Designing a nanobody against a bacterial sulfur carrier protein

A tryptophan on a β-strand is the landmark of this site on the target, a bacterial sulfur carrier protein. Glutamates line the same strand, and a neighboring helix ends in a histidine and a leucine. All structures and binding effects here are model predictions, and experiments might show otherwise.

Target sequence: MSEQEKVKVVLRRQEWEVEPGMTAKQLLQHLGLNPQSYLVTVNGELVSEDTRLQPGDFVRLVAVISGGRD

Starting nanobody: QVQLVESGGGSVQAGGSLRLSCAASGSTSSIKVMGWFRQAPGKEREGVAALASDGLITYYANSVKGRFTVSLDNAKNTVYLQMNSLKPEDTALYYCAAGTRPPEFMDDPEKYDYWGQGTQVTVSA

Predicted starting complex, target first:
Amino acid sequence: MSEQEKVKVVLRRQEWEVEPGMTAKQLLQHLGLNPQSYLVTVNGELVSEDTRLQPGDFVRLVAVISGGRD
Amino acid sequence: QVQLVESGGGSVQAGGSLRLSCAASGSTSSIKVMGWFRQAPGKEREGVAALASDGLITYYANSVKGRFTVSLDNAKNTVYLQMNSLKPEDTALYYCAAGTRPPEFMDDPEKYDYWGQGTQVTVSA
């Protein structure tokens, strides 16, 4: 059993505790969210979908309605 | 074709603990999320705690954080809810639920496909 610090993930009114080690893309997929429809910030910085989440990270998900930024 | 059977409910004094169990049977390989909801008389059903079937993502309602722990025993297809430091406001009928799709909001009852019949938890002051 791991006692590692969890990753806190927030989307609007919802908050989750997530085991570290997955990528931002894998996180979105586990939540049933389309990775192309969300931006991911980790500790306040925008990251790529390939970024791995570390113990203690604070992750915010932001929905992209149309167009989106590259 | 998933059946959910809850057990472990009962009466306890404030500050006490209870452990709920929910055994899943049938087409359990299709389950992506399992969780606990509760409903007190005259109130809407609310999400309490939920866990993705691979154990990597967990949800807790703010009112139960630090007091309740959800866990999963995949070998037994059983989800547990350990309830510590119980309060009278935790009194409710507790339901086990399972969904076959990854839900974007684990506290939304409309995202769950299967429901148990509920087990009563009563916490006296």

Numbering runs sequentially along each chain rather than by an antibody scheme. Below, residues numbered under 50 are the target's and the rest are the binder's.

Initially, the binder's CDR2 loop pairs its backbone with the target's strand and places Ile57 against Trp16, Val18, His30 and Leu31. CDR3 meets Trp16 and the helix end. Each variant is made from, and compared with, the working design, meaning the best so far.

1. Problem: Is Gly55Ser/Leu56Phe likely to be harmful to binding? Solution: Yes, likely very harmful. In CDR2, Gly55 only grazes target Glu19, while Leu56 pairs with its backbone and rests against Glu19, Met22 and His30. The variant cannot be placed reliably. Glycine permits unusual backbone angles, so its loss may strain the loop, though the ring could also be responsible.

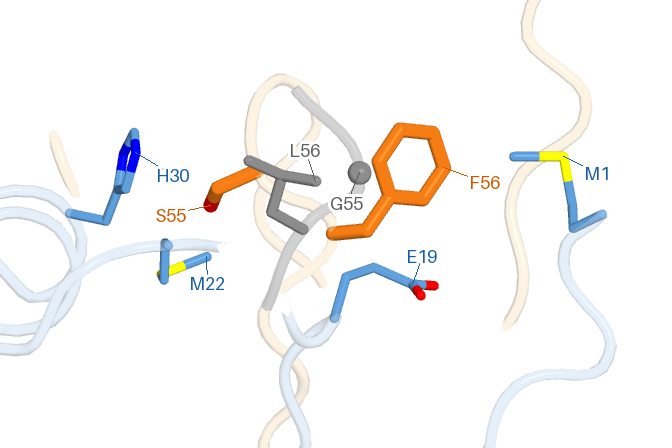
Leu56Phe and Gly55Ser near target Glu19, Met22 and His30, with old side chains gray, new ones orange and target residues blue. The close-ups each come from a single predicted structure, whose polar contacts are dashed; the text follows the consensus of the predictions, so the two can differ.

2. Problem: If we introduced Leu56Val/Tyr59Leu/Phe105Pro, should we expect the binder to improve? Solution: No, expect a steep decline. No dependable complex emerges. Valine shortens the side chain facing target Met22, and the other substitutions remove rings lying against Gln14 and, for CDR3's Phe105, Leu11. Proline also constrains the backbone. Any of these could contribute.

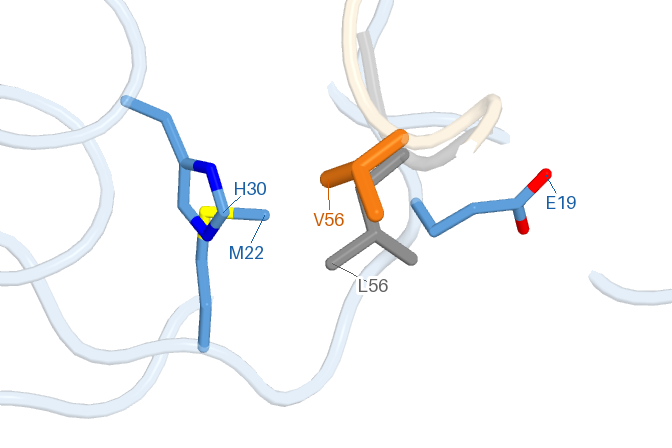
Leu56Val near target Glu19, Met22 and His30.

3. Problem: Does Pro103Ser/Glu104Gln improve complementarity with the target? Solution: Yes, predicted binding improves greatly. Gln104 keeps the glutamate's backbone bond to target Leu31 and its packing on Leu33, while adding packing on Trp16 and a hydrogen bond from its backbone to Gln14. A neutral amide plausibly suits these nonpolar neighbors better than a charge, and the peripheral Ser103 may let CDR3 adjust. The gain comes despite losing the Asp107 salt bridge to Arg13 and the Tyr59 packing on Gln14. This becomes the working design.

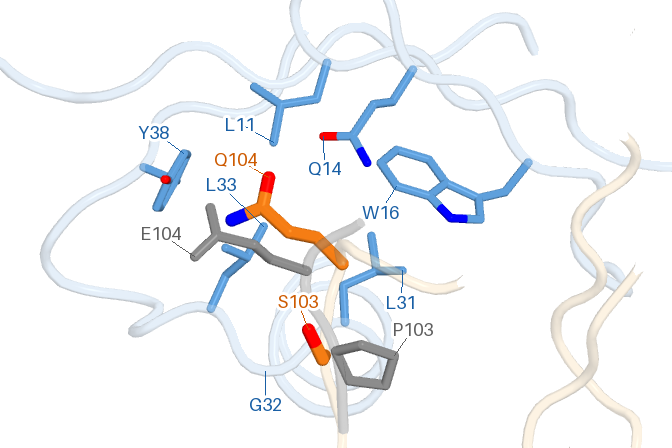
Glu104Gln and Pro103Ser near target Gln14, Trp16, Leu31 and Leu33.

4. Problem: Is Ile57Glu/Phe105Arg likely to hurt binding? Solution: Yes, likely severely. The binding position becomes uncertain. Phe105 now only brushes target Gln14, whereas Ile57 fills the largely nonpolar patch between strand and helix. Burying a carboxylate there is the likelier problem.

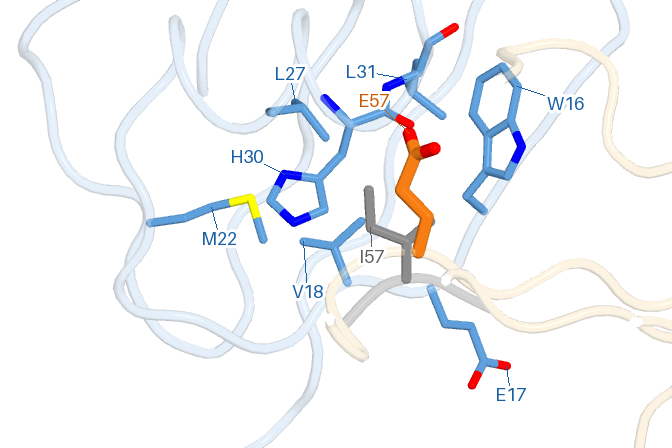
Ile57Glu, overlaid on the earlier pose, near target Trp16, Val18, His30 and Leu31.

5. Problem: Should we expect Asp54Ala/Ile57Ser/Met106Phe to improve the binder? Solution: No, expect a large decline, with no reliable pose. Alanine cannot make the hydrogen bond from Asp54 to target His30, and serine is too small and polar to mimic Ile57. A rigid ring also replaces the flexible Met106 against Trp16. The effects cannot be separated.

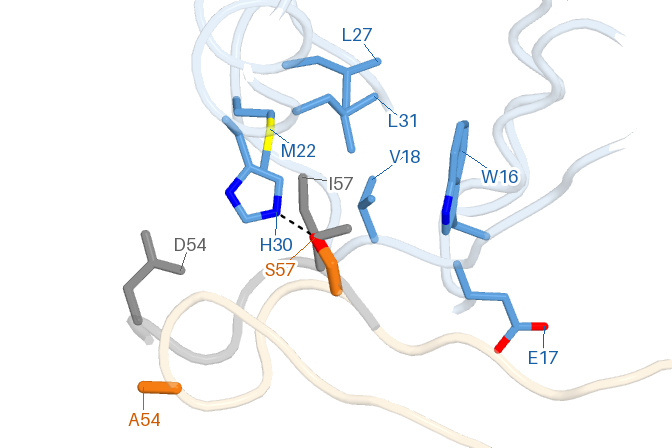
Ile57Ser and Asp54Ala near target Trp16, Val18, His30 and Leu31.

6. Problem: Does Pro102Asn/Ser103Thr/Gln104Phe improve the fit to the target? Solution: No, predicted binding worsens. Asn102 reaches beyond proline's light touch to bond with the backbone of target Gln29 and pack on His30, while Thr103 stays peripheral. Phe104 covers Leu11, Trp16, Leu31 and Leu33 but loses the bond to Gln14, and Thr58 loses a bond to Glu17. The extra packing apparently fails to compensate.

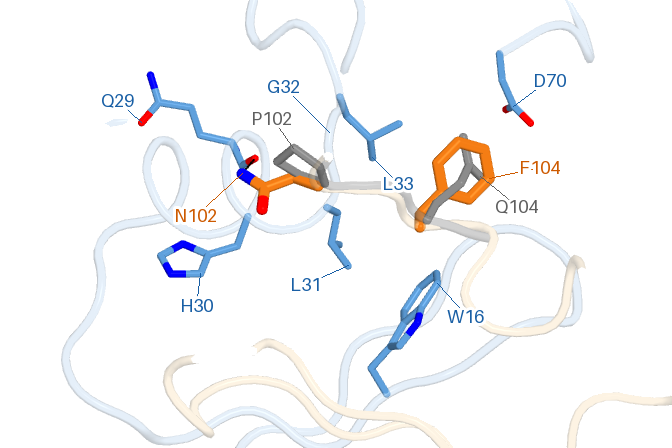
Gln104Phe and Pro102Asn near target Trp16, Gln29, His30 and Leu33.

7. Problem: Is Asp54Tyr/Ile57Glu/Phe105Trp likely to damage binding? Solution: Yes, likely a great deal. No trustworthy complex forms. Large rings replace the hydrogen-bonding partner of target His30 and the marginal Phe105, but the feature shared with variant 4 is a charge facing Val18 and Leu31, which probably matters more.

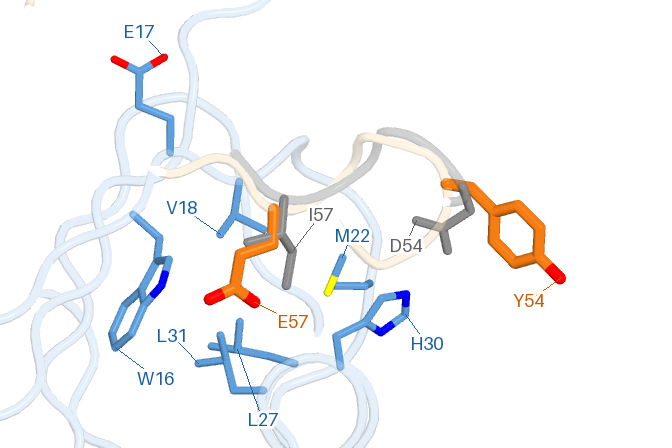
Ile57Glu and Asp54Tyr, overlaid on the earlier pose, near target Val18, His30 and Leu31.

8. Problem: If we introduced Ile57Thr/Tyr59Phe/Phe105Gly, should we expect improvement? Solution: No, expect a sharp decline, and the pose is unresolved. Tyr59 and Phe105 make only glancing contact beforehand. Threonine branches like isoleucine but is shorter and carries a hydroxyl, so branching alone may not satisfy the patch beside target Trp16.

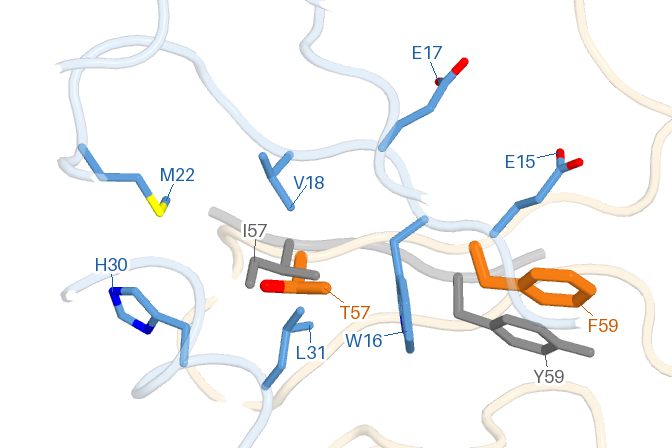
Ile57Thr and Tyr59Phe near target Glu15, Trp16, Val18 and Leu31.

9. Problem: Does Ile57Gln/Ser103Arg/Gln104Arg make the interface more complementary? Solution: No, predicted binding is far worse, with no settled placement. Glutamine puts a polar group in the Ile57 patch, while CDR3 gains adjacent positive charges, one where Gln104 lies against target Trp16 and Leu33. Both loops may be disturbed.

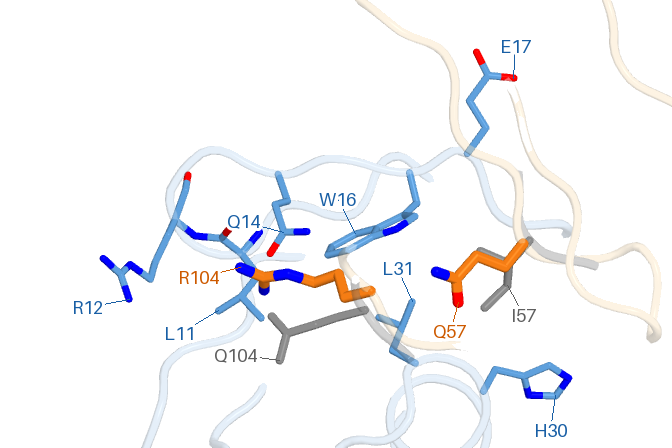
Ile57Gln and Gln104Arg, overlaid on the earlier pose, near target Gln14, Trp16 and Leu31.

10. Problem: Is Pro102Ile/Ser103Arg/Phe105Tyr likely to be harmful? Solution: Yes, likely very harmful to binding. The complex persists, and all three positions merely skim the target before and after. Thr58 in CDR2 loses a bond to the backbone of target Glu17, but the contacts hardly explain so large a drop.

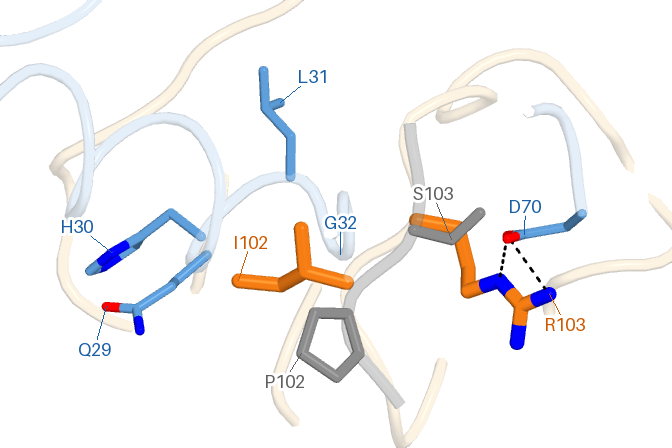
Pro102Ile and Ser103Arg near target His30, Leu31 and Gly32.

11. Problem: Would we expect Ile57Leu/Pro102Ile to improve the binder? Solution: No, expect a major decline and no credible pose. Ile102 still allows a pose in variant 10, which points toward Leu57. Leucine is about as nonpolar as isoleucine but branches farther out, suggesting that the patch between target Trp16 and Leu31 selects for shape too.

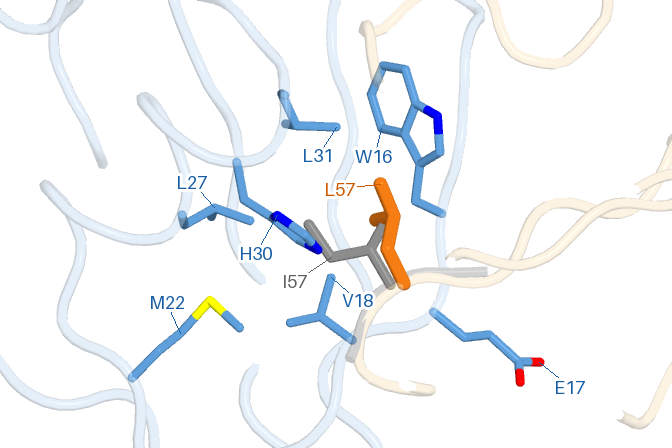
Ile57Leu near target Trp16, Val18, His30 and Leu31.

12. Problem: Does Ile57Tyr/Ser103Arg/Phe105Ile improve complementarity? Solution: No, predicted binding falls sharply, and the binder has no dependable position. Ser103 and Phe105 offer little contact to lose, but tyrosine may be too large for the space Ile57 occupies against target His30 and Leu31. Arg103 could add to the cost.

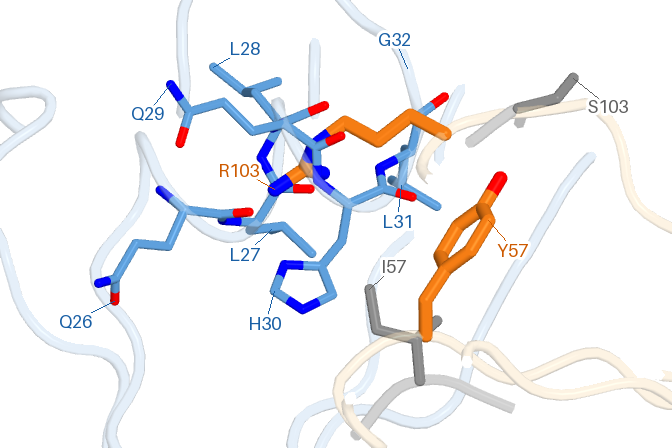
Ile57Tyr and Ser103Arg, overlaid on the earlier pose, near target Leu27, His30 and Leu31.

13. Problem: Is Pro102Glu/Ser103Asn likely to impair binding? Solution: Yes, it likely does. Glu102 packs on target His30, which proline only brushes, and Asn103 remains at the rim. The contacts show no clear cause, though proline may help hold CDR3 in shape.

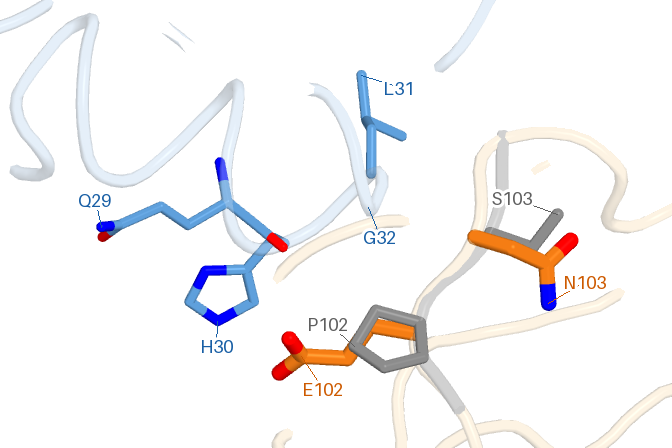
Pro102Glu and Ser103Asn near target Gln29, His30, Leu31 and Gly32.

14. Problem: If we introduced Ala52Asn/Gly99Leu/Thr100Leu, should we expect the binder to improve? Solution: Yes, improvement is expected. Asn52 in CDR2 grazes target His30 just as alanine does, and CDR3 positions 99 and 100 have no lasting target contact before or after. Contacts therefore do not explain the gain, although the leucines might support the loop internally. All three substitutions join the working design.

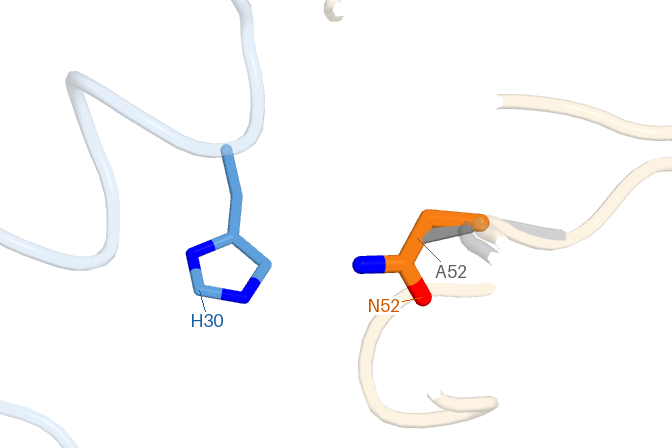
Ala52Asn near target His30.

15. Problem: Does Ile57Glu/Thr58Phe/Met106Glu suit the target better? Solution: No, predicted binding is much worse, with no reliable complex. Ile57 and Met106 both pack on target Trp16, and charges probably serve poorly there. Phenylalanine also lacks the hydroxyl with which Thr58 bonds to the backbone of Glu17.

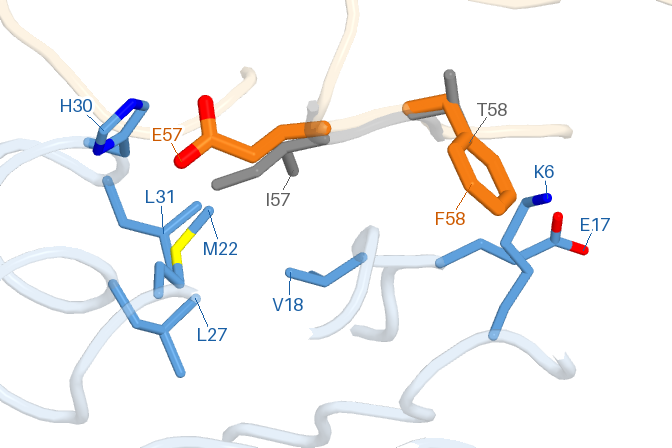
Ile57Glu and Thr58Phe, overlaid on the earlier pose, near target Glu17, Val18 and Leu31.

16. Problem: Is Tyr59Phe/Ser103Arg likely to be harmful to binding? Solution: Yes, likely very harmful. Position 59 still skims target Glu15 and Trp16, position 103 still skims the helix end, and Phe105 even gains packing on Gln14. The contacts leave the drop unexplained. Every variant carrying Arg103 fares far worse, but so does the other one carrying Phe59.

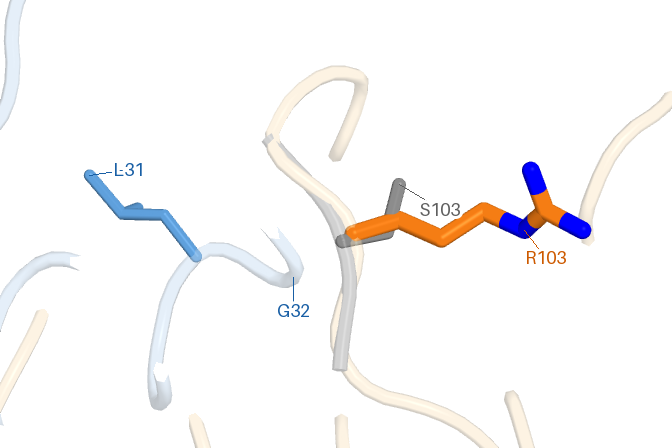
Ser103Arg near target Leu31 and Gly32.

17. Problem: Should we expect improvement from Asn52Ile/Phe105Leu? Solution: No, expect a decline. Ile52 stays marginal, and Leu105 loses phenylalanine's faint contact with target Gln14. Ser53 takes over the hydrogen bond to His30 from Asp54, and framework Tyr60 stops packing on Glu17, suggesting an unhelpful shift in CDR2.

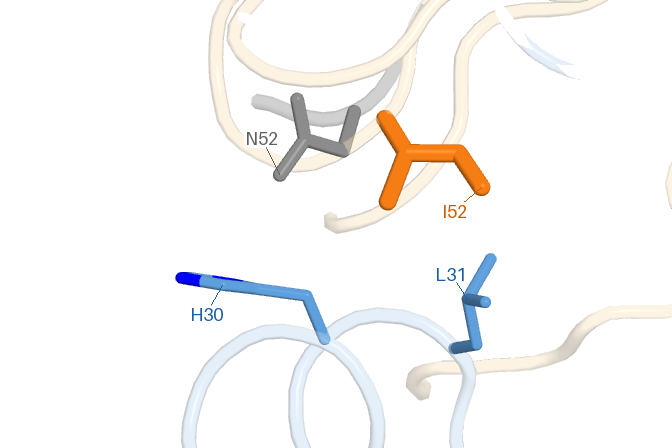
Asn52Ile near target His30 and Leu31.

18. Problem: Does Asp54Gly/Leu56Ile/Tyr59Arg improve complementarity at the interface? Solution: No, predicted binding worsens. Ile56 keeps leucine's contacts and adds target His30. Arg59 reaches beyond tyrosine's light touch, packing on Gln14 and Trp16 and bonding to the backbone of Glu15. However, Gly54 gives up the hydrogen bond to His30 and may loosen the loop, possibly outweighing these gains.

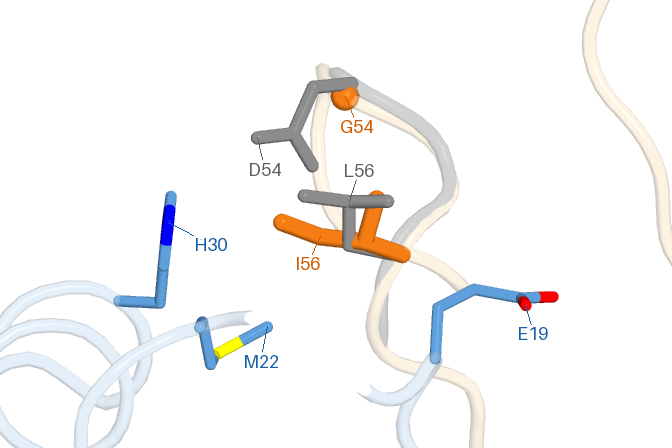
Leu56Ile and Asp54Gly near target Glu19, Met22 and His30.

19. Problem: Is Leu56Tyr/Tyr59Lys/Ser103Met likely to weaken binding? Solution: Yes, it likely does. Tyr56 preserves the contacts with target Glu19 and Met22, so a ring can fit here, and Met103 stays peripheral. Lys59 bonds to the backbone of Glu15 and packs on Trp16, but Met106 loses its own packing on Trp16, perhaps a poor exchange.

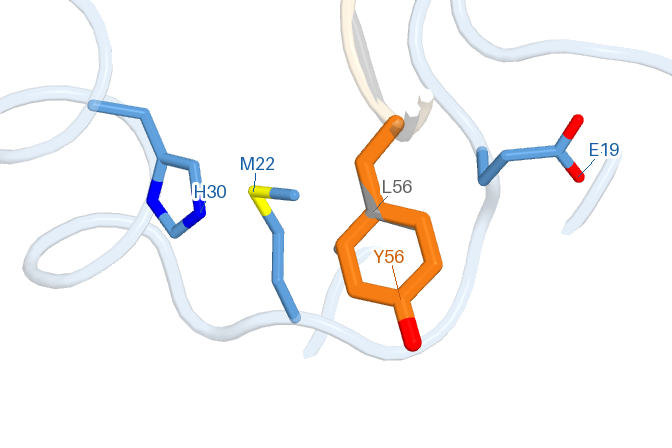
Leu56Tyr near target Glu19, Met22 and His30.

The best design overall is variant 14, which carries Ala52Asn/Gly99Leu/Thr100Leu/Pro103Ser/Glu104Gln. It is predicted to bind far better than the starting nanobody, and its interface is modelled with confidence.

Final nanobody: QVQLVESGGGSVQAGGSLRLSCAASGSTSSIKVMGWFRQAPGKEREGVAALNSDGLITYYANSVKGRFTVSLDNAKNTVYLQMNSLKPEDTALYYCAALLRPSQFMDDPEKYDYWGQGTQVTVSA

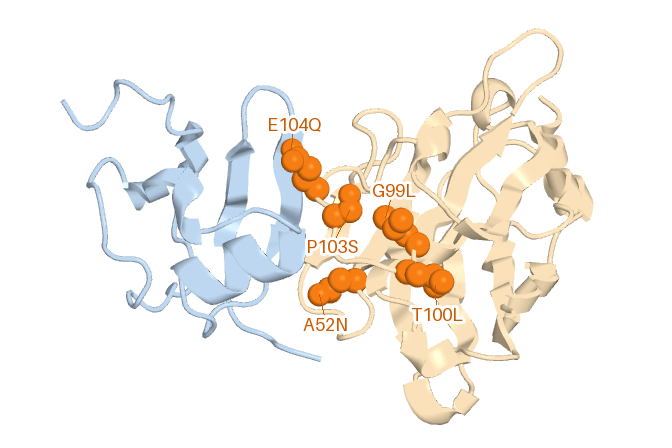
The final complex, with the target pale blue, the binder pale orange and side chains that differ from the start as orange spheres.

For this target, the predictions favor a binder that pairs with the strand edge and packs around Trp16 from both CDR2 and CDR3. Ile57 appears central, with a branched, nonpolar side chain against target Trp16, Val18, His30 and Leu31. Every variant replacing it loses a reliable pose, even with leucine, though none changes it alone. Around it, Leu56 and Thr58 bond to the backbones of target Glu19 and Glu17, Asp54 hydrogen bonds to His30, and framework Tyr60 and Lys65 meet Glu17 and Glu15, the latter through a salt bridge.

In CDR3, the predictions favor a neutral Gln104 against target Trp16 and Leu33, preceded by Pro102 and a small Ser103, with the flexible, nonpolar Met106 on Trp16. Asn52, Leu99 and Leu100 help as a group, despite little or no target contact. The predictions argue against charge, polarity or altered shape at position 57, arginine at 103, and adding contacts at the rim while giving up established ones.